# Substitutions in a minibinder against type III pantothenate kinase

The target is type III pantothenate kinase from Alistipes, possibly a single domain of it.

Target sequence: AATLRGRVDYLLEFTSQTPVPIGNAYLTPETLGRDRLAAAVGATVLYPGENVLIVDFGTAVTIDLVTADNTFRGGCISPGVKTRFRALHDYTAKLPLCAATEDEGLSGLTTEEAIELGVMNGIAFEIEGYVVRMREQIDGLCVIFTGGDAKFFVKRIKNTIFANCNLVFCGLNRILEHNASEEHLD

Starting binder sequence: KILALILEIDDDEDAEKILAQSKEFIKETGKLPIIAIKKKDDEDSEEKLLKYLDENIEFYEKLNQ

Predicted starting complex, target first:
């Protein structure tokens, strides 16, 4: 840390106590993944004035809502693509370790196909359900896909699907700038 | 000016994901944020941060040539 401080003009440790330029309705902010909060901040930068549903396809699939008033409203966490495949392999005696597929069939005729379709369709149907229900409650919802596995799902859900791999990084930069400007650093 | 943020992450795969996005962010925005990843029990995280800093500065400077 001391060596790094000598190399930079401002150093911020991002914790649950760090001021961020959005509201946070999460009741347990100390347990909120900083990547989820950063993505919400990024959404307010890239989609100002919008209600944004952020779907991050990582180790977990997270579905988070940021409302147009720049407030993080929490969301849902479920297992991601690789996590689901590994769980089927690791917690059963005989199921093989499978990987993502772009096949959108509804019925597999091999064990591998059944696993592949079950995992990929399961996530896709889960996300579709959330998007449909959220749009019934929220006018003008902007749905953003991000994360390493987003590529498998971008074409499967209609309307305003925008995969932005830099959402978290954009948020982290905004948080950094927010705190650096409050310190009035020059 | 170089502004740096330390982000504490417990999962190496999540850390690698965030670090992999830095060069595209620099390219798309022209900004040079340094995102430092600190694992809970990792004493060599400062060495990784300094290496990451050097790589991103070098990348940024090449884009401006």
């Amino acid at each position: 840390a001391a060596t790094l401080r000598g190399r930079v003009d401002y150093l911020l440790e991002f914790t649950s106590q760090t001021p961020v330029p959005i509201g946070n309705a999460y009741l347990t902010p100390e347990t909120l993944g900083r990547d989820r909060l950063a993505a919400a901040v990024g959404a307010t930068v890239l989609y100002p004035g919008e209600n944004v549903l952020i779907v991050d396809f990582g180790t977990a699939v997270t579905i988070d809502l940021v409302t147009a008033d720049n407030t993080f409203r929490g969301g849902c966490i479920s297992p991601g693509v690789k996590t689901r495949f590994r769980a089927l392999h690791d917690y059963t005696a005989k199921l093989p370790l499978c990987a993502a597929t772009e096949d959108e069939g509804l019925s597999g005729l091999t064990t591998e196909e059944a696993i592949e379709l079950g995992v990929m369709n399961g996530i896709a149907f889960e996300i579709e359900g959330y998007v449909v229900r959220m749009r019934e409650q929220i006018d003008g919802l902007c749905v953003i896909f991000t994360g390493g596995d987003a590529k498998f799902f971008v074409k499967r859900i209609k309307n305003t699907i925008f995969a932005n791999c830099n959402l978290v990084f954009c948020g982290l930069n905004r948080i950094l700038e927010h705190n650096a400007s409050e310190e009035h650093l020059d | 000016k170089i502004l740096a943020l330390i982000l504490e992450i417990d999962d190496d795969e999540d850390a690698e994901k965030i670090l992999a996005q830095s060069k595209e962010f620099i390219k798309e925005t022209g900004k040079l944020p340094i995102i430092a990843i600190k694992k809970k029990d990792d004493e060599d995280s400062e060495e990784k941060l300094l290496k990451y800093l050097d790589e991103n500065i070098e990348f940024y400077e090449k884009l401006n040539q």

All structures and binding outcomes here are computed predictions, not measurements.

## 1. Lys17Arg/Pro33Asn

Binder Lys17 forms a salt bridge with target Asp56, and Pro33 rests against target Phe169 and Asn173. Our model suggests that Lys17Arg/Pro33Asn greatly enhances target recognition, and this mutant becomes the parent sequence. Arg17 trades the bridge for contact with target Gly147, while Asn33 hydrogen-bonds to target Asn173 and Glu177 and touches Leu176. An amide plausibly suits these polar neighbors, although neither substitution is tested alone.

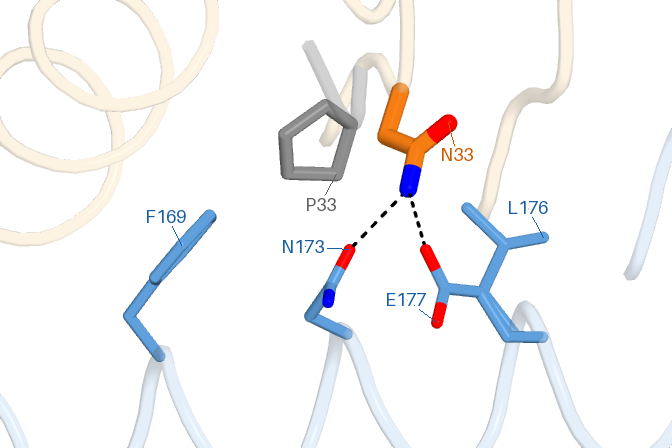
Pro33Asn near target Phe169, Asn173, Leu176 and Glu177, with the old side chain gray, the new one orange and target residues blue. In every panel, a dashed line is a polar contact in that particular model; a bond that most other predictions lack is treated as absent in the text.

## 2. Asp11Glu

Asp11, in a binder loop, hydrogen-bonds to target Thr59. The substitution makes predicted binding weaker. Glu11 keeps the charge but finds no stable partner, suggesting that the shorter side chain fits this loop better.

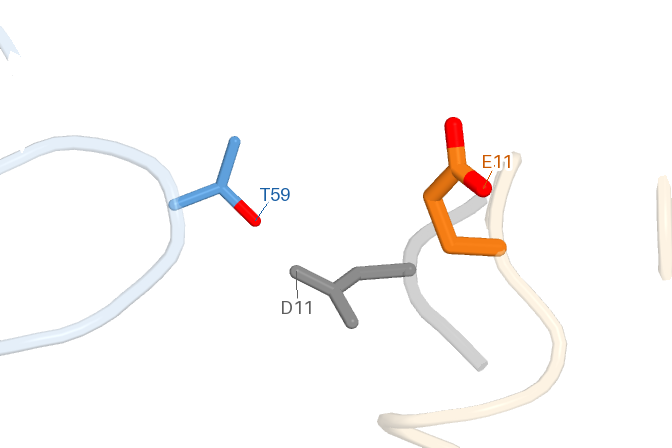
Asp11Glu near target Thr59.

## 3. Phe25Thr/Lys31Asn

Phe25, on the binder's first helix, lies against target Phe169 and Asn173, while loop residue Lys31 pairs with target Glu177. This mutant shows a large loss of predicted affinity. Neither new residue holds a target contact. Losing the aromatic surface, the salt bridge or both could be responsible.

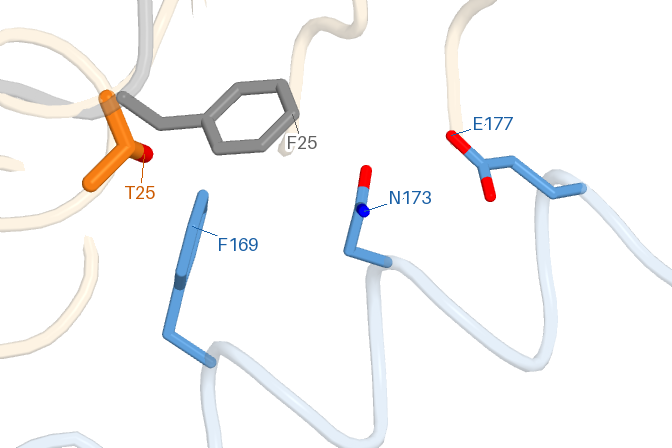
Phe25Thr near target Phe169, Asn173 and Glu177.

## 4. Leu5Ile/Ile6Val

On the binder's first strand, Leu5 contacts target Leu12, Phe14, Leu172 and Leu176. Ile6 touches target Leu11 and Glu13 and makes backbone hydrogen bonds to Leu12 and Phe14. Our model suggests that these substitutions hinder recognition. Ile5 adds target Ile175, but the smaller Val6 loses Leu11, and binder Gln21 loses its hydrogen bonds. The backbone pairing survives, so altered side-chain fit is a likelier cause.

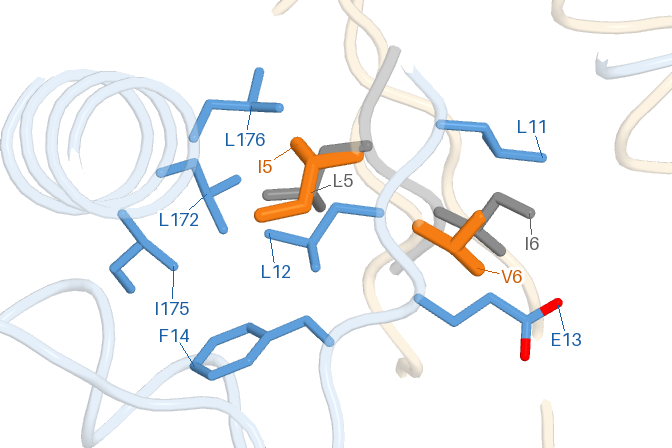
Leu5Ile/Ile6Val near target Leu11, Leu12, Glu13, Phe14, Leu172, Ile175 and Leu176.

## 5. Leu3Tyr/Phe25Leu

Binder strand residue Leu3 touches target Leu176 and Ala180, and Phe25 covers target Phe169 and Asn173. The pair makes predicted binding much weaker. Tyr3 additionally reaches target Asp9 and Tyr10, whereas Leu25 retains only Phe169. Both mutants lacking Phe25 fare badly, which hints that its ring matters, though each carries a second substitution.

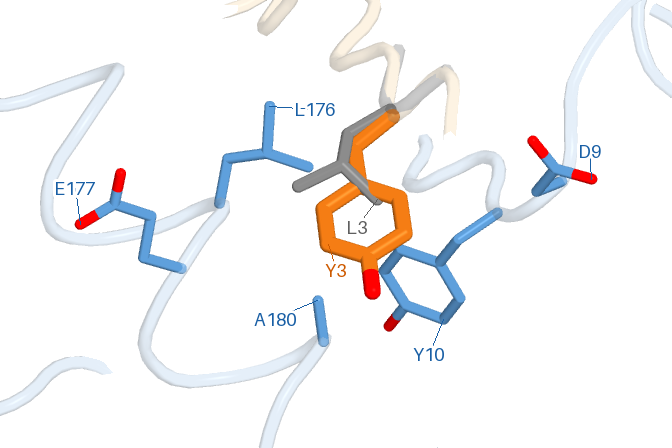
Leu3Tyr near target Asp9, Tyr10, Leu176, Glu177 and Ala180.

## 6. Asp11Gly

The parent sequence's Asp11 hydrogen-bonds to target Thr59. Predicted affinity falls sharply with glycine. The bond disappears, as does the salt bridge from binder Lys38 to target Glu13. Glutamate also loses the Thr59 bond, so the larger penalty here may reflect a floppier loop or the missing charge.

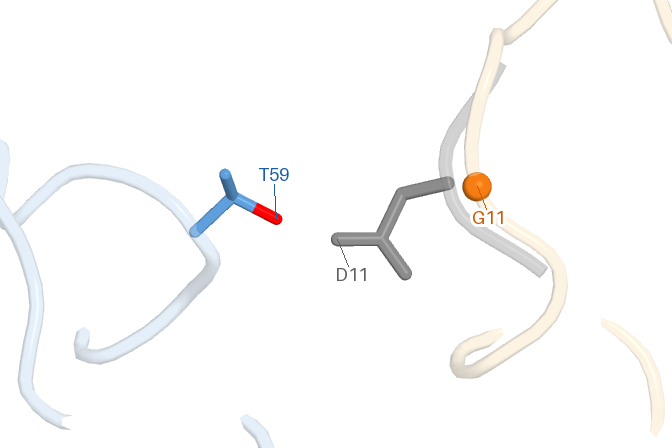
Asp11Gly near target Thr59.

## 7. Glu46Ser

Glu46, on the binder's second helix, hydrogen-bonds to the backbone of target Ala1 and touches Leu4. Our model suggests that Glu46Ser strongly hinders recognition. Ser46 makes no lasting contact, probably because it is too short to reach the start of the target chain.

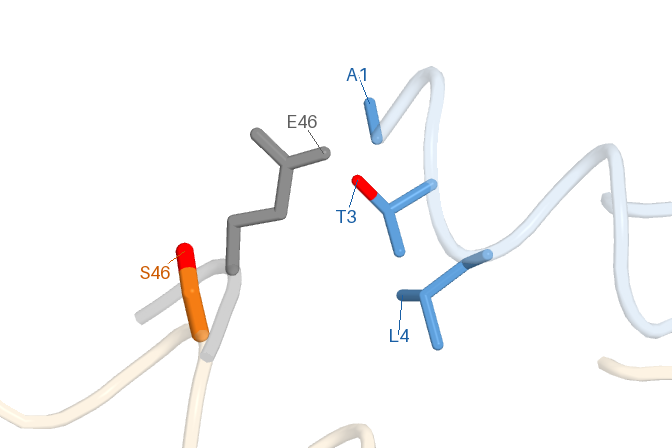
Glu46Ser near target Ala1, Thr3 and Leu4.

## 8. Gln21Met/Ile35Val

Gln21, on the binder's first helix, hydrogen-bonds to target Asn166 and the Cys165 backbone and touches Phe169. Ile35, on the second strand, contacts target Phe169 and Leu172. The substitutions make predicted binding weaker. Both new residues keep these neighbors, but Met21 cannot replace the amide's hydrogen bonds. That loss may explain the result, although the smaller valine could contribute.

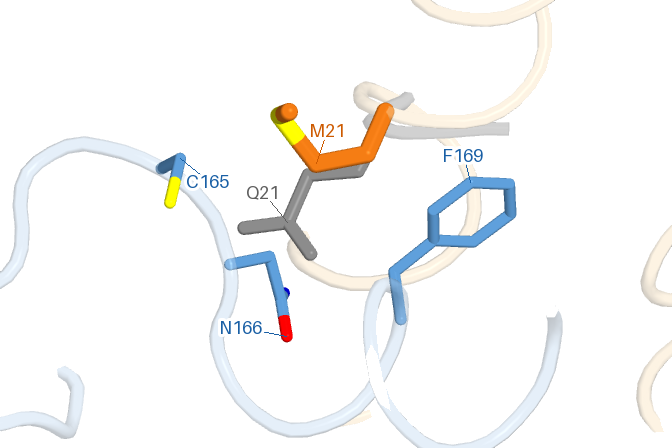
Gln21Met near target Cys165, Asn166 and Phe169.

## 9. Ile2Lys/Glu13Ala

Binder Ile2 touches target Val8 and pairs through its backbone with Asp9 and Tyr10. Binder Glu13, on the first helix, forms a salt bridge with target Lys82. This mutant loses predicted affinity. Lys2 preserves the same contacts, while Ala13 has none. The cost could come from the missing bridge or from placing a charge beside nonpolar target Val8.

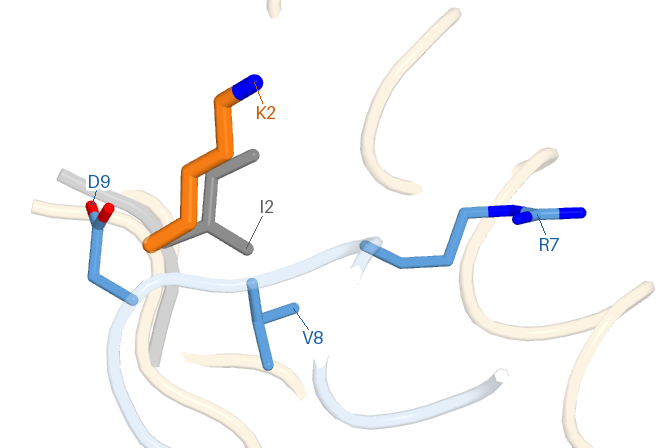
Ile2Lys near target Arg7, Val8 and Asp9.

## 10. Leu49Phe

Leu49, on the binder's second helix, rests on target Leu4. Our model suggests that Leu49Phe hinders recognition. Phe49 touches the same residue and gains no other partner. The contacts offer no clear explanation, though the ring may be too bulky.

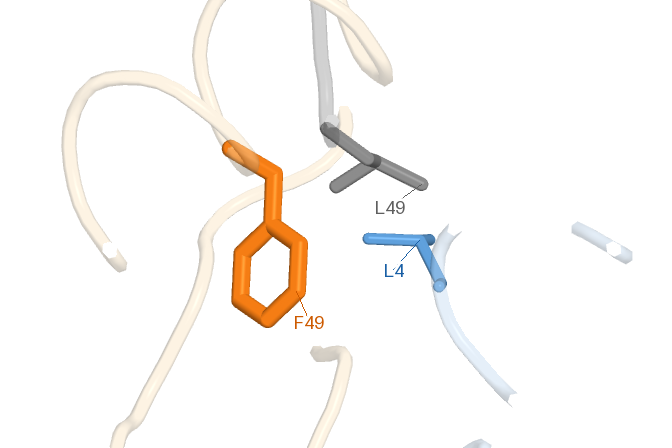
Leu49Phe near target Leu4.

## 11. Leu3Ile/Ser22Thr

Binder Leu3 contacts target Leu176 and Ala180, while Ser22, on the first helix, only grazes target Phe169. The pair makes predicted binding stronger and is carried into the parent sequence. Ile3 adds target Tyr10, binder Leu5 gains target Ile175, and Thr22 remains marginal. Tyr3 also reached Tyr10, so any benefit at this position may owe more to isoleucine's compact, strand-favoring shape. The two substitutions' contributions remain unresolved.

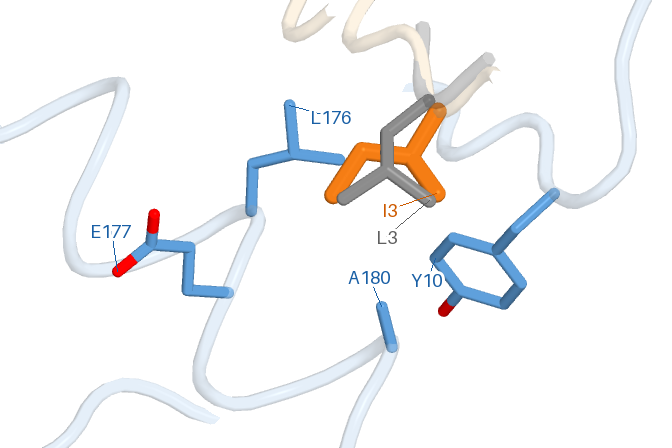
Leu3Ile near target Tyr10, Leu176, Glu177 and Ala180.

## 12. Leu7His

Leu7, on the binder's first strand, touches target Arg34 and Leu172. Histidine brings a gain in predicted affinity and joins the parent sequence. His7 keeps both contacts, adds target Phe14 and hydrogen-bonds to target Asp35. Binder Asp14 also no longer sits close to the like-charged Asp35. A polar ring seems to suit this partly charged site, even though binder Asp11 loses its bond to target Thr59.

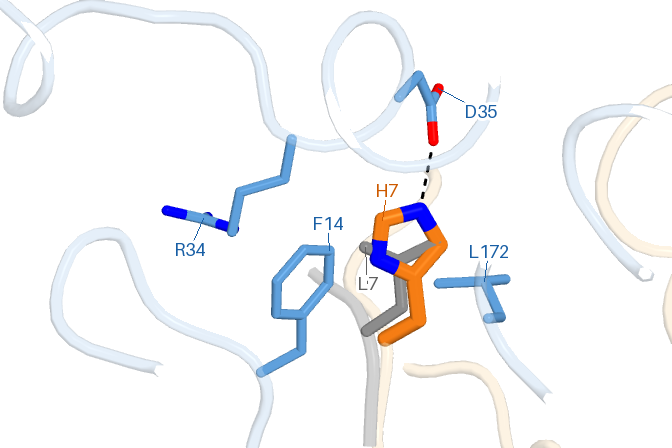
Leu7His near target Phe14, Arg34, Asp35 and Leu172.

## 13. Lys39Leu

Lys39 lies in a binder loop and has no persistent target contact. Our model suggests that Lys39Leu strongly hinders recognition. Leu39 makes no contact either, so the effect is presumably indirect. Binder Asp14 again approaches target Asp35, and binder Glu46 loses target Leu4, but these shifts do not clearly account for so large a drop.

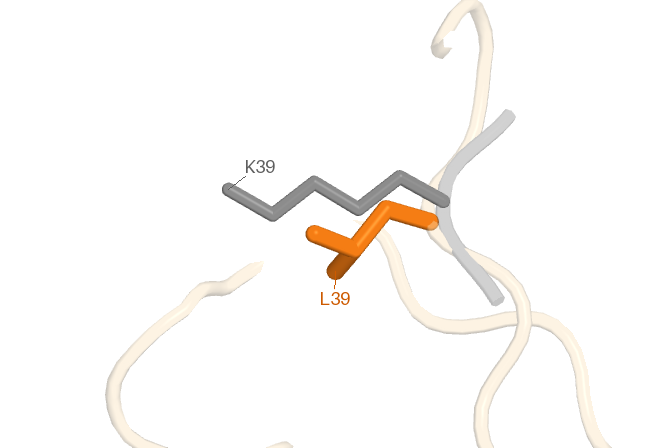
Lys39Leu, with no target residue close enough to be drawn.

## 14. Lys1Arg

The binder's terminal Lys1 touches target Asp9. Arginine leaves predicted binding about the same and is not retained. Arg1 instead forms a salt bridge with target Asp186. A pairing between two chain ends, both probably mobile, may add little.

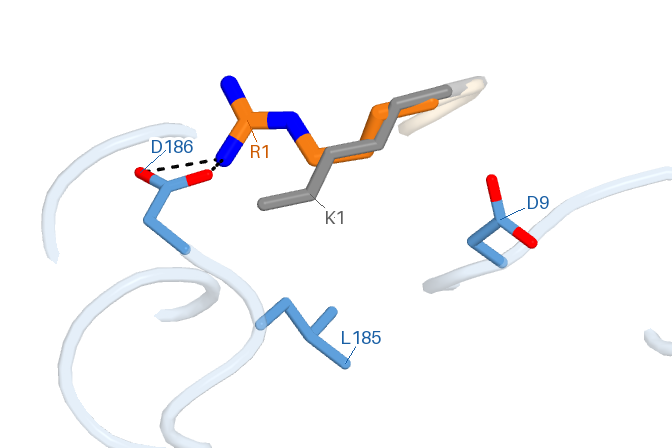
Lys1Arg near target Asp9, Leu185 and Asp186.

## 15. Ile18Leu/Leu50Phe

Ile18, on the binder's first helix, contacts target Val168 and Phe169. Leu50, on the second, contacts target Thr3, Leu4 and Arg7. This mutant shows a loss of predicted affinity. Leu18 adds target Leu172, but Phe50 keeps only Leu4, and binder Glu46 and Leu53 lose contacts nearby. The ring may disturb the fit against the target's first helix.

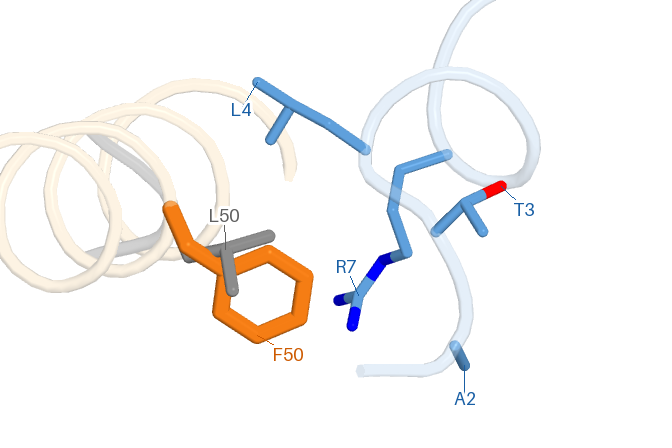
Leu50Phe near target Ala2, Thr3, Leu4 and Arg7.

## 16. Lys38Arg/Leu50Phe

Lys38, on the binder's second strand, forms a salt bridge with target Glu13, and Leu50 spans target Thr3, Leu4 and Arg7. Our model suggests that this pair hinders recognition. Arg38 preserves the bridge, while Phe50 again retains only Leu4. The repeated pattern points to Phe50, although it is never tested alone.

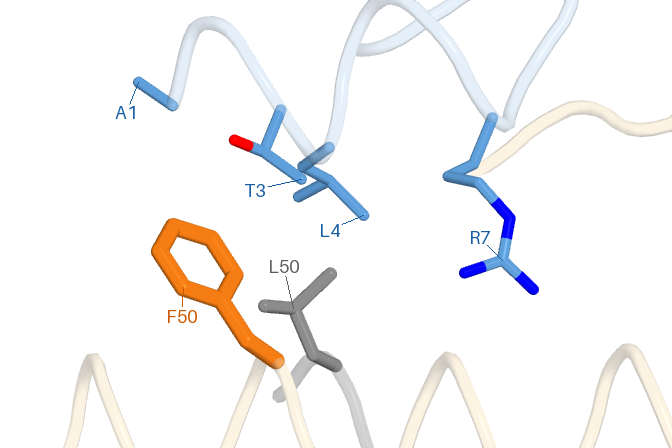
Leu50Phe near target Ala1, Thr3, Leu4 and Arg7.

## 17. Ile35Lys

Binder Ile35 sits against target Phe169 and Leu172. Lysine makes predicted binding much weaker. Lys35 keeps both neighbors and hydrogen-bonds to target Asn173, but binder Lys31 loses its bridge to target Glu177. One new hydrogen bond probably cannot repay the cost of bringing a charge onto this hydrophobic patch.

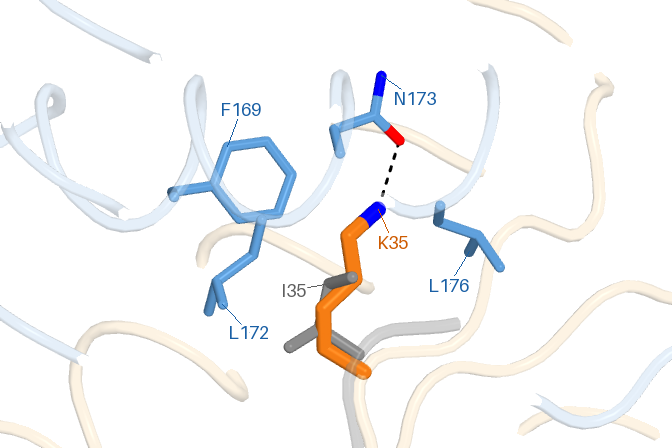
Ile35Lys near target Phe169, Leu172, Asn173 and Leu176.

## Final design and target preferences

The best design is mutant 12, Leu3Ile/Leu7His/Lys17Arg/Ser22Thr/Pro33Asn. Its interface is modelled with confidence, and its predicted binding far exceeds that of the starting design.

Final binder sequence: KIIALIHEIDDDEDAERILAQTKEFIKETGKLNIIAIKKKDDEDSEEKLLKYLDENIEFYEKLNQ

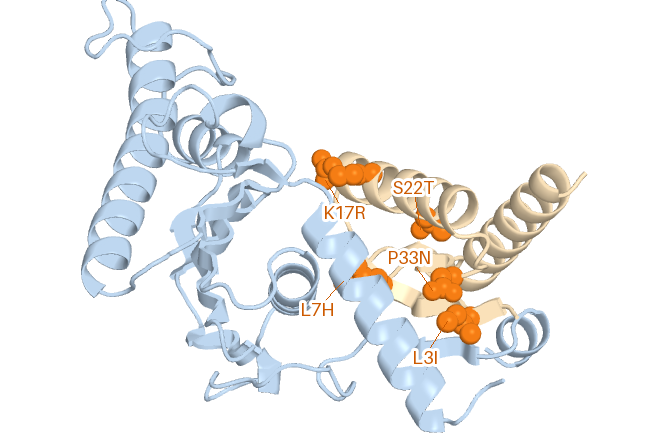
The final complex, with the target pale blue, the binder pale orange and side chains that differ from the start as orange spheres.

The predictions favor a binder strand whose positions 2, 4 and 6 pair through the backbone with target residues 9, 10, 12 and 14. Aliphatic side chains at binder positions 3, 5, 18 and 35, together with the Phe25 ring, cover the hydrophobic face around target Phe169, Leu172 and Leu176. The binder's second helix meets target Leu4 best with leucines at 49 and 50 and a long, polar Glu46.

Around this core, the predictions favor polar groups with the right reach: binder His7 for target Asp35, Gln21 for Cys165 and Asn166, and Asn33 and Lys31 for the Asn173 and Glu177 edge. Several of these preferences rest on paired substitutions. The predictions disfavor a charge at binder position 35, phenylalanine at 49 and probably 50, and shortening Glu46 or probably Phe25. They also favor keeping binder loop residues Asp11 and Lys39, although neither holds a steady target contact in the final model.